A tryptophan lay at one end of the binding site on snaclec jerdonibitin subunit alpha, a venom protein of the pit viper Protobothrops jerdonii, and both CDR1 and CDR2 of the starting nanobody rested against it. Structures and binding outcomes alike came from computational prediction, and none was measured.

Target sequence: DCPFDWSSFRQYCYRVFKQLKTWEDAERFCSEQVKGARLVSIESYREAVFVAQLLSENIKATKSHVWIGLSVENKGQQCSSKWSDGSSVSYENLVKPFSKKCFVLKKESEFHKWFNVYCGQQHLFMCKFLRPR

Starting nanobody (VHH, 123 residues): QLQLQESGPGLVKPSETLSLTCTVSGGSIDTLRVLWSWIRQPPGKGLEWIGHILLPAGPYYNPSLENRVTISVDTSKNQFSLKLSSVTAADTAVYYCARARLRRGGGVTPDYRGQGTLVTVSS

Predicted structure:
């Protein structure tokens, strides 16, 4: 069901790319490979284990870092800043400590911890898309 | 359906450690892509973000408080906690625990907040 060179987990297909790109360029690259593909989002611990194992199998260099599809930067999007009780909260106060707006996985954590880094750095990356059908 | 409830002493002496626990019910604390947060509102002032924890990444703290703050998680009890050391009268506030989601397109979307608990720092 997944394309050649893509690995399957549940309803998704995954692939590691070893080109170094900024977060934004990696995200665009994923969308250019397969319609609907984006940088890997890790939604569960079972998926995290699968992703870590796939990265360990594909990446041998100890200083290789891998983008994940998580950015706290809100480019042009207006977000609700209200809690469930309707009270307001300053959006800036919630994002202010994320001065480095993007996240990578690192081999030294066996690709399990998420490290906050600047989005303009260049790293390897993993793409993910929903398998057709 | 998810609910957050703060608990802990309402009165703390100066120079001691303020310690609060947030109990999460109606959902699991062991959830990815969410921020388990502490915020406070001093009397007559706006909300101040204290810090949060993103479980796979660890805690992040307000730089103005970071040398006095510890946020930790106990997944077995479905709780997360705040410790704020060396308190003064300036730390008197209503303290809230909260959850916010990290959105795929970027940004942080608050979704749940506790009712808050007043902590007074007084001799």

With each chain numbered sequentially, not by an antibody scheme, that tryptophan was W114. A second target tryptophan, W83, met CDR3 and the nanobody framework. Each trial mutated the working design, meaning the best design found up to that point.

In the first trial, the interaction made by the P56I/A57Y variant was predicted to lose much of its strength against the starting design. Both original CDR2 residues had rested on target W114, and P56 had shared a backbone hydrogen bond with it. The variant could not be placed reliably on the target, so crowding by the larger side chains remained only a possible explanation.

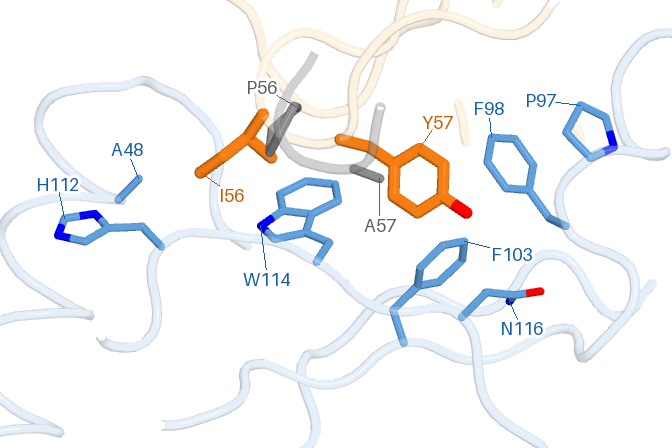
P56I and A57Y near target F98, F103 and W114, with old side chains in gray, new ones in orange and target residues in blue. These views use one predicted model apiece and draw its polar contacts as dashes; only those that persist from model to model count as bonds in the text.

The H52T/P56H variant was a weaker predicted binder than the working design. Binder H52 had lain against target F98, and P56 against W114. Again no dependable pose emerged, and the cost could not be divided between the mutations.

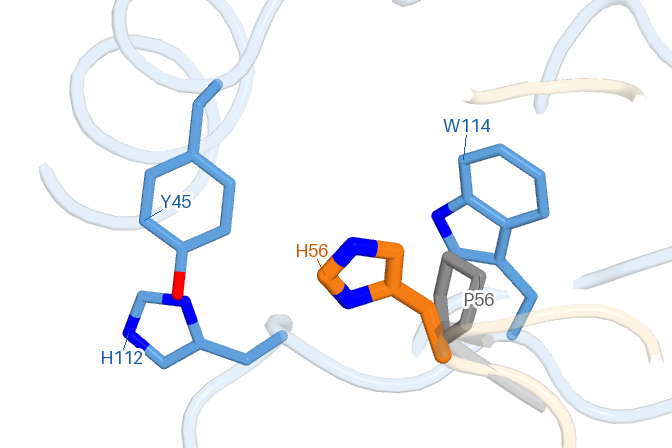
P56H beside target Y45, H112 and W114.

For R104Y with G107Y, the computed result was poorer binding. In CDR3, R104 had only grazed target E27, R38, S41 and G69, while G107 skirted Y91 and the loop from S71 to N74. The tyrosines may have been difficult to accommodate, but the pose was too uncertain to tell.

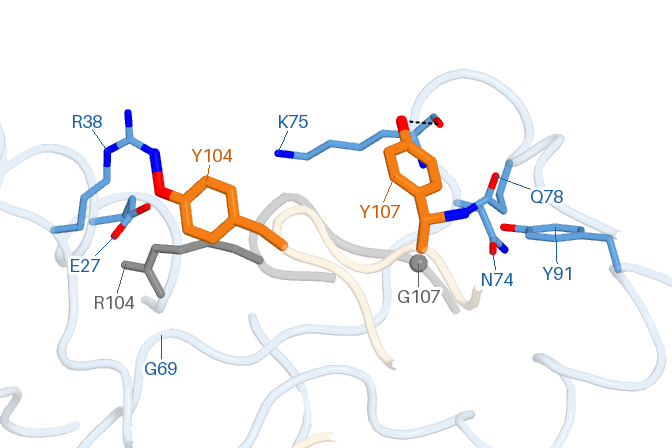
R104Y and G107Y among target E27, R38, N74 and Y91.

After G106I, the nanobody was expected to hold the target about as tightly as before. Like the glycine, the isoleucine merely brushed the target loop around E73 and Q77, apparently burying little of its added surface. Elsewhere, binder H52 gained contact with target L94 and P97, and binder L47 left V89. The mutation was not kept.

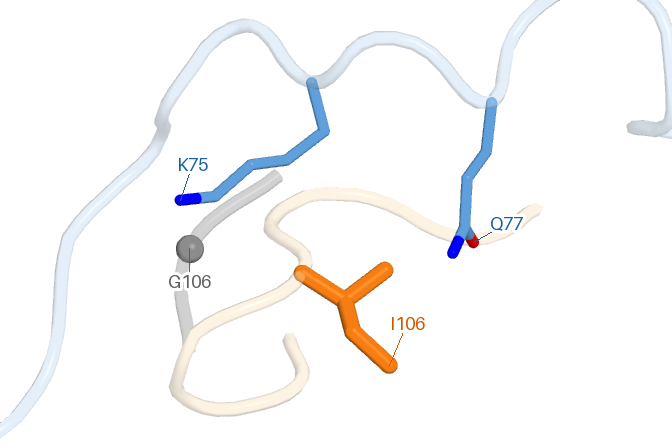
G106I near target K75 and Q77, with the old binder laid onto the new pose.

The modelled interaction of the R104H variant gained strength over the working design. Where the arginine had hardly made contact, the histidine settled against target R38 and S41 and formed a backbone hydrogen bond with R38. A compact, largely neutral ring plausibly suited the neighbourhood of a target arginine better than another positive charge did. Binder Y60 also reached target K100, and binder L102 met V72. R104H was carried forward.

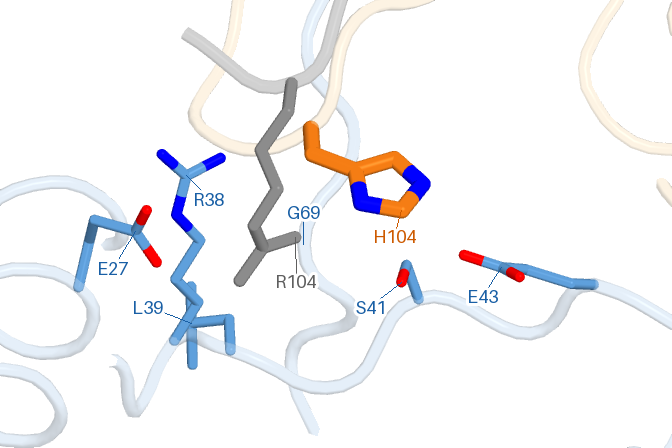
R104H with target E27, R38, S41 and G69.

The G106E/V108Y variant was predicted to be a far weaker binder than the new working design. Binder E106 stayed at the margin near target E73, where like charges may have repelled. Binder V108 had touched target V72 and Y91, whereas the tyrosine touched Y91 and V95. The whole pose moved, separating binder R33 from target E43 and L70, and neither mutation could be blamed alone.

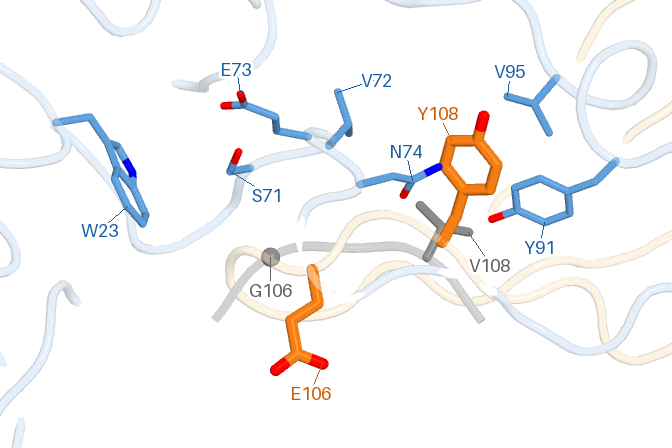
G106E and V108Y alongside target V72, E73, Y91 and V95.

The outcome of R33Y with H104L was poorer predicted binding. In CDR1, R33 had lain against target E43 and L70. In a shifted pose, the tyrosine retained L70, reached W114 and I42, and hydrogen-bonded to the I42 backbone, but left the acidic E43. Binder L104 kept contact with target S41 and lost R38. The new contacts apparently did not repay those surrendered at these charged residues.

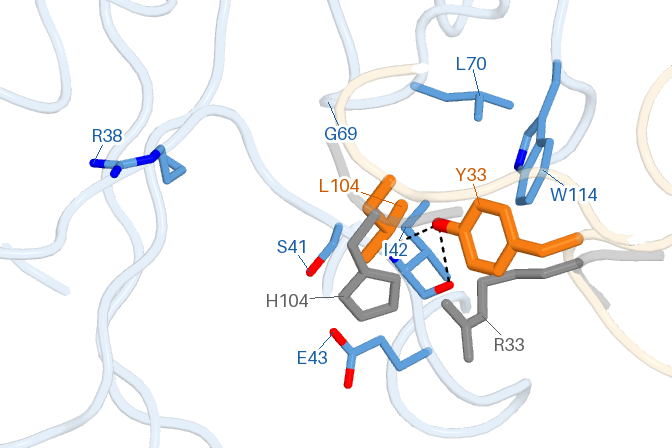
R33Y and H104L with target R38, S41, I42, E43 and W114.

After T31R and A100Y, the modelled nanobody held the target more tightly than the working design did. Binder A100 had touched target Y91; the tyrosine instead lay against W83 and L94 and hydrogen-bonded to W83, as an aromatic ring bearing a hydroxyl is equipped to do. Binder position 31 went from no steady contact to a glancing one with target E43. As the pose shifted, binder L32 gained a backbone hydrogen bond with E43, while binder L35 and S37 left Y91. The tyrosine had the more visible role, but this trial did not isolate it, and both mutations were carried forward.

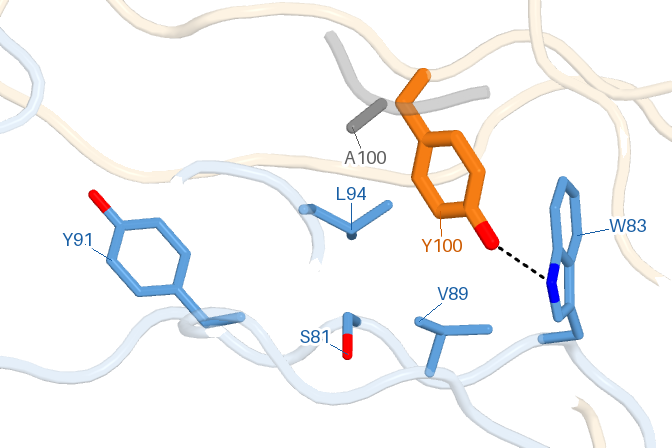
A100Y among target W83, V89, Y91 and L94.

The interaction of the P110W/Y112V variant lost predicted strength against the working design. Binder P110 had rested on target S81 and W83, yet the larger tryptophan retained only S81, and the valine gave up the faint contact of binder Y112 with W83. Framework residues I39 and Y96 moved against W83, seemingly without compensating for the disturbance to CDR3.

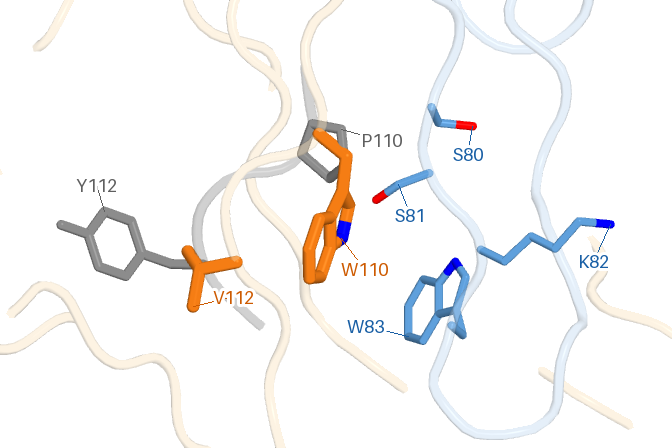
P110W and Y112V beside target S80, S81, K82 and W83.

The D30M/P56E variant was computed to be a much weaker binder. The methionine sat more firmly on target Y45 than the aspartate had. The glutamate still touched target W114 but lacked the proline's backbone hydrogen bond, and binder R33 lost its salt bridge to target E43. Proline's rigidity may have held CDR2 in shape, an inference consistent with every replacement tried there, although none was tested alone.

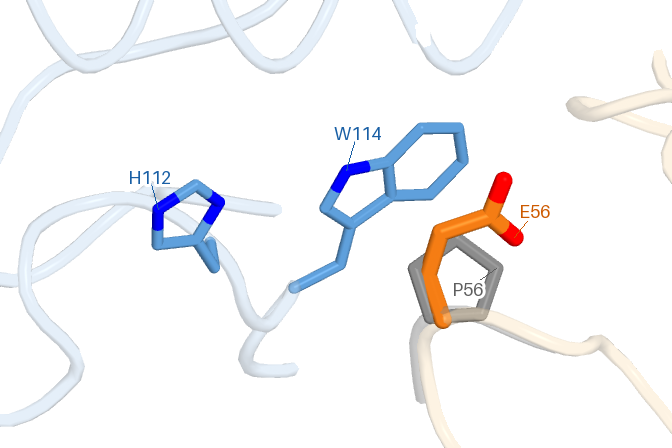
P56E next to target H112 and W114.

For H104A with D111A, the prediction was far poorer binding. In the working design, H104 by now lay against target R38, L39 and G69, hydrogen-bonding to E27 and to the backbones of G69 and S71. Alanine kept only a trace of contact with S71, and binder R33 came away from target S41, I42 and E43. Since binder position 111 was peripheral before and after, removal of the histidine seemed the likelier cause.

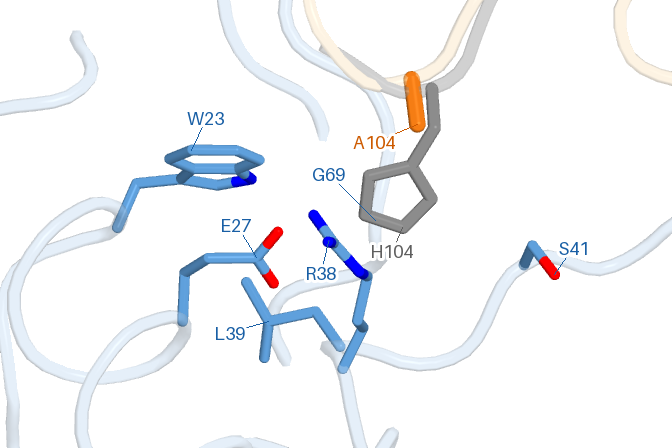
H104A with target W23, E27, R38, L39 and G69.

After R33Y and H104S, the nanobody was expected to hold the target much more loosely. The tyrosine again found the backbone of target I42, but could not reproduce the arginine's salt bridge to E43 and lacked its hydrogen bond to the G69 backbone. The serine only skimmed target G69, L70 and S71, suggesting that polarity without the histidine's reach was insufficient there.

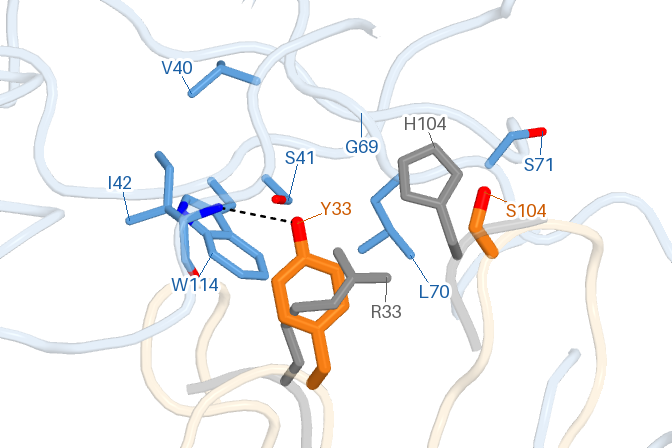
R33Y and H104S near target I42, G69, S71 and W114.

The computed interaction of the L54F variant lost strength against the working design. Leucine and phenylalanine at this CDR2 position touched the same target aromatics, F98, F103 and W114, so local contacts did not explain the loss. Further away, binder V108 gained target V95 and binder G107 lost its backbone hydrogen bond to Y91, perhaps because the bulkier ring subtly reseated the nanobody.

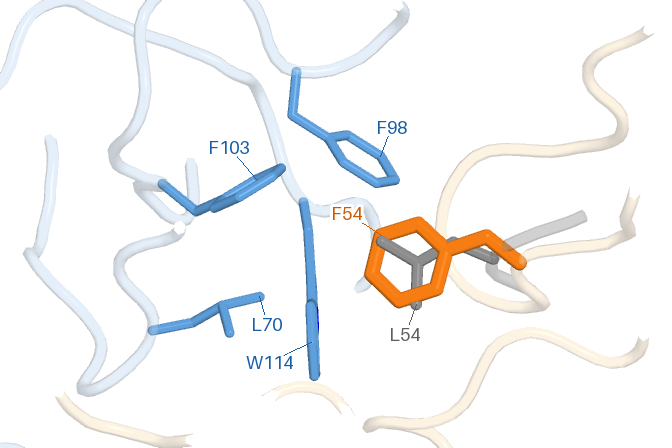
L54F among target F98, F103 and W114.

The Y100M variant was a weaker predicted binder than the working design. Methionine preserved the packing against target W83 and L94 but not the hydrogen bond to W83, and binder L32 lost its backbone bond with target E43. This single mutation supported a contribution from the tyrosine itself, probably through its hydroxyl and rigid ring.

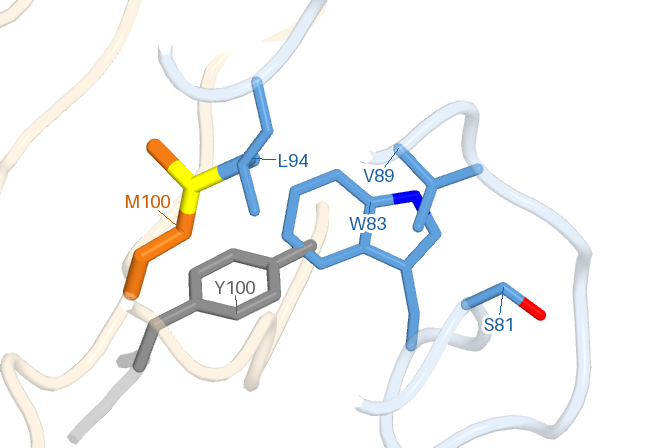
Y100M beside target W83, V89 and L94.

The outcome of Y60N with D111P was improved predicted binding. Binder Y60 had covered target P97 and F98, and the asparagine kept only P97. The proline rested on target S81, where the aspartate had merely grazed W83. Framework I39 and L47 closed on W83, although binder A98 and Y100 ceased to pack against it. Proline may have stiffened the base of CDR3 favorably, but the mutations were not separated. Both were kept.

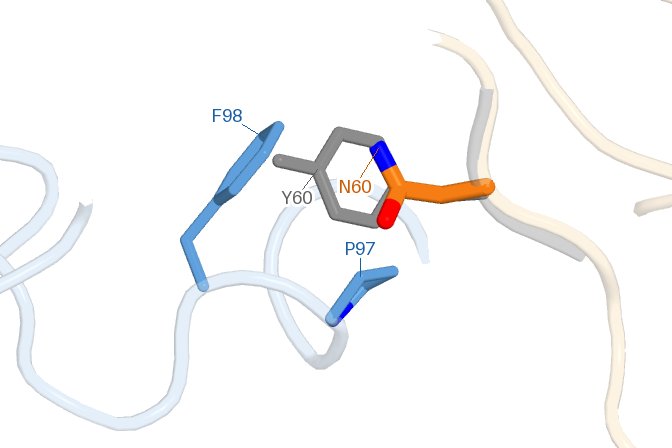
Y60N next to target P97 and F98.

The best design overall thus carried T31R, Y60N, A100Y, R104H and D111P. It was predicted to bind far better than the starting nanobody, with a confidently modelled interface.

Final design: QLQLQESGPGLVKPSETLSLTCTVSGGSIDRLRVLWSWIRQPPGKGLEWIGHILLPAGPNYNPSLENRVTISVDTSKNQFSLKLSSVTAADTAVYYCARYRLRHGGGVTPPYRGQGTLVTVSS

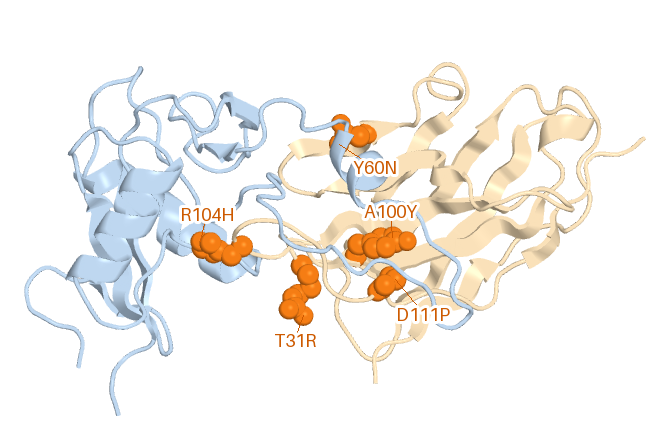
The final complex, with the target in pale blue, the binder in pale orange and the side chains that differ from the start as orange spheres.

Taken together, the predictions favored a binder that spanned both target tryptophans and satisfied the polar groups nearby. Around target W114, F98 and F103, they favored compact hydrophobic binder residues, with leucine at 54 and proline at 56, supported by the untested L32. Near target W83 and L94, they favored a hydrogen-bonding aromatic at binder position 100, accompanied by hydrophobic framework residues. The charged patch was best served by arginine at binder position 33, paired with target E43, and by histidine at 104, lodged among target E27, R38 and G69. Binder R31, N60 and P111 were supported only as members of pairs.

The predictions disfavored enlarging binder L54 to phenylalanine and exchanging Y100 for methionine. On the less direct evidence of paired mutations, they also argued against replacing P56, R33 or H104, and against loading positions 107, 108 and 110 of CDR3 with large aromatics. Added bulk alone brought no predicted gain on this surface, and the one large aromatic that was newly retained also supplied a hydrogen bond.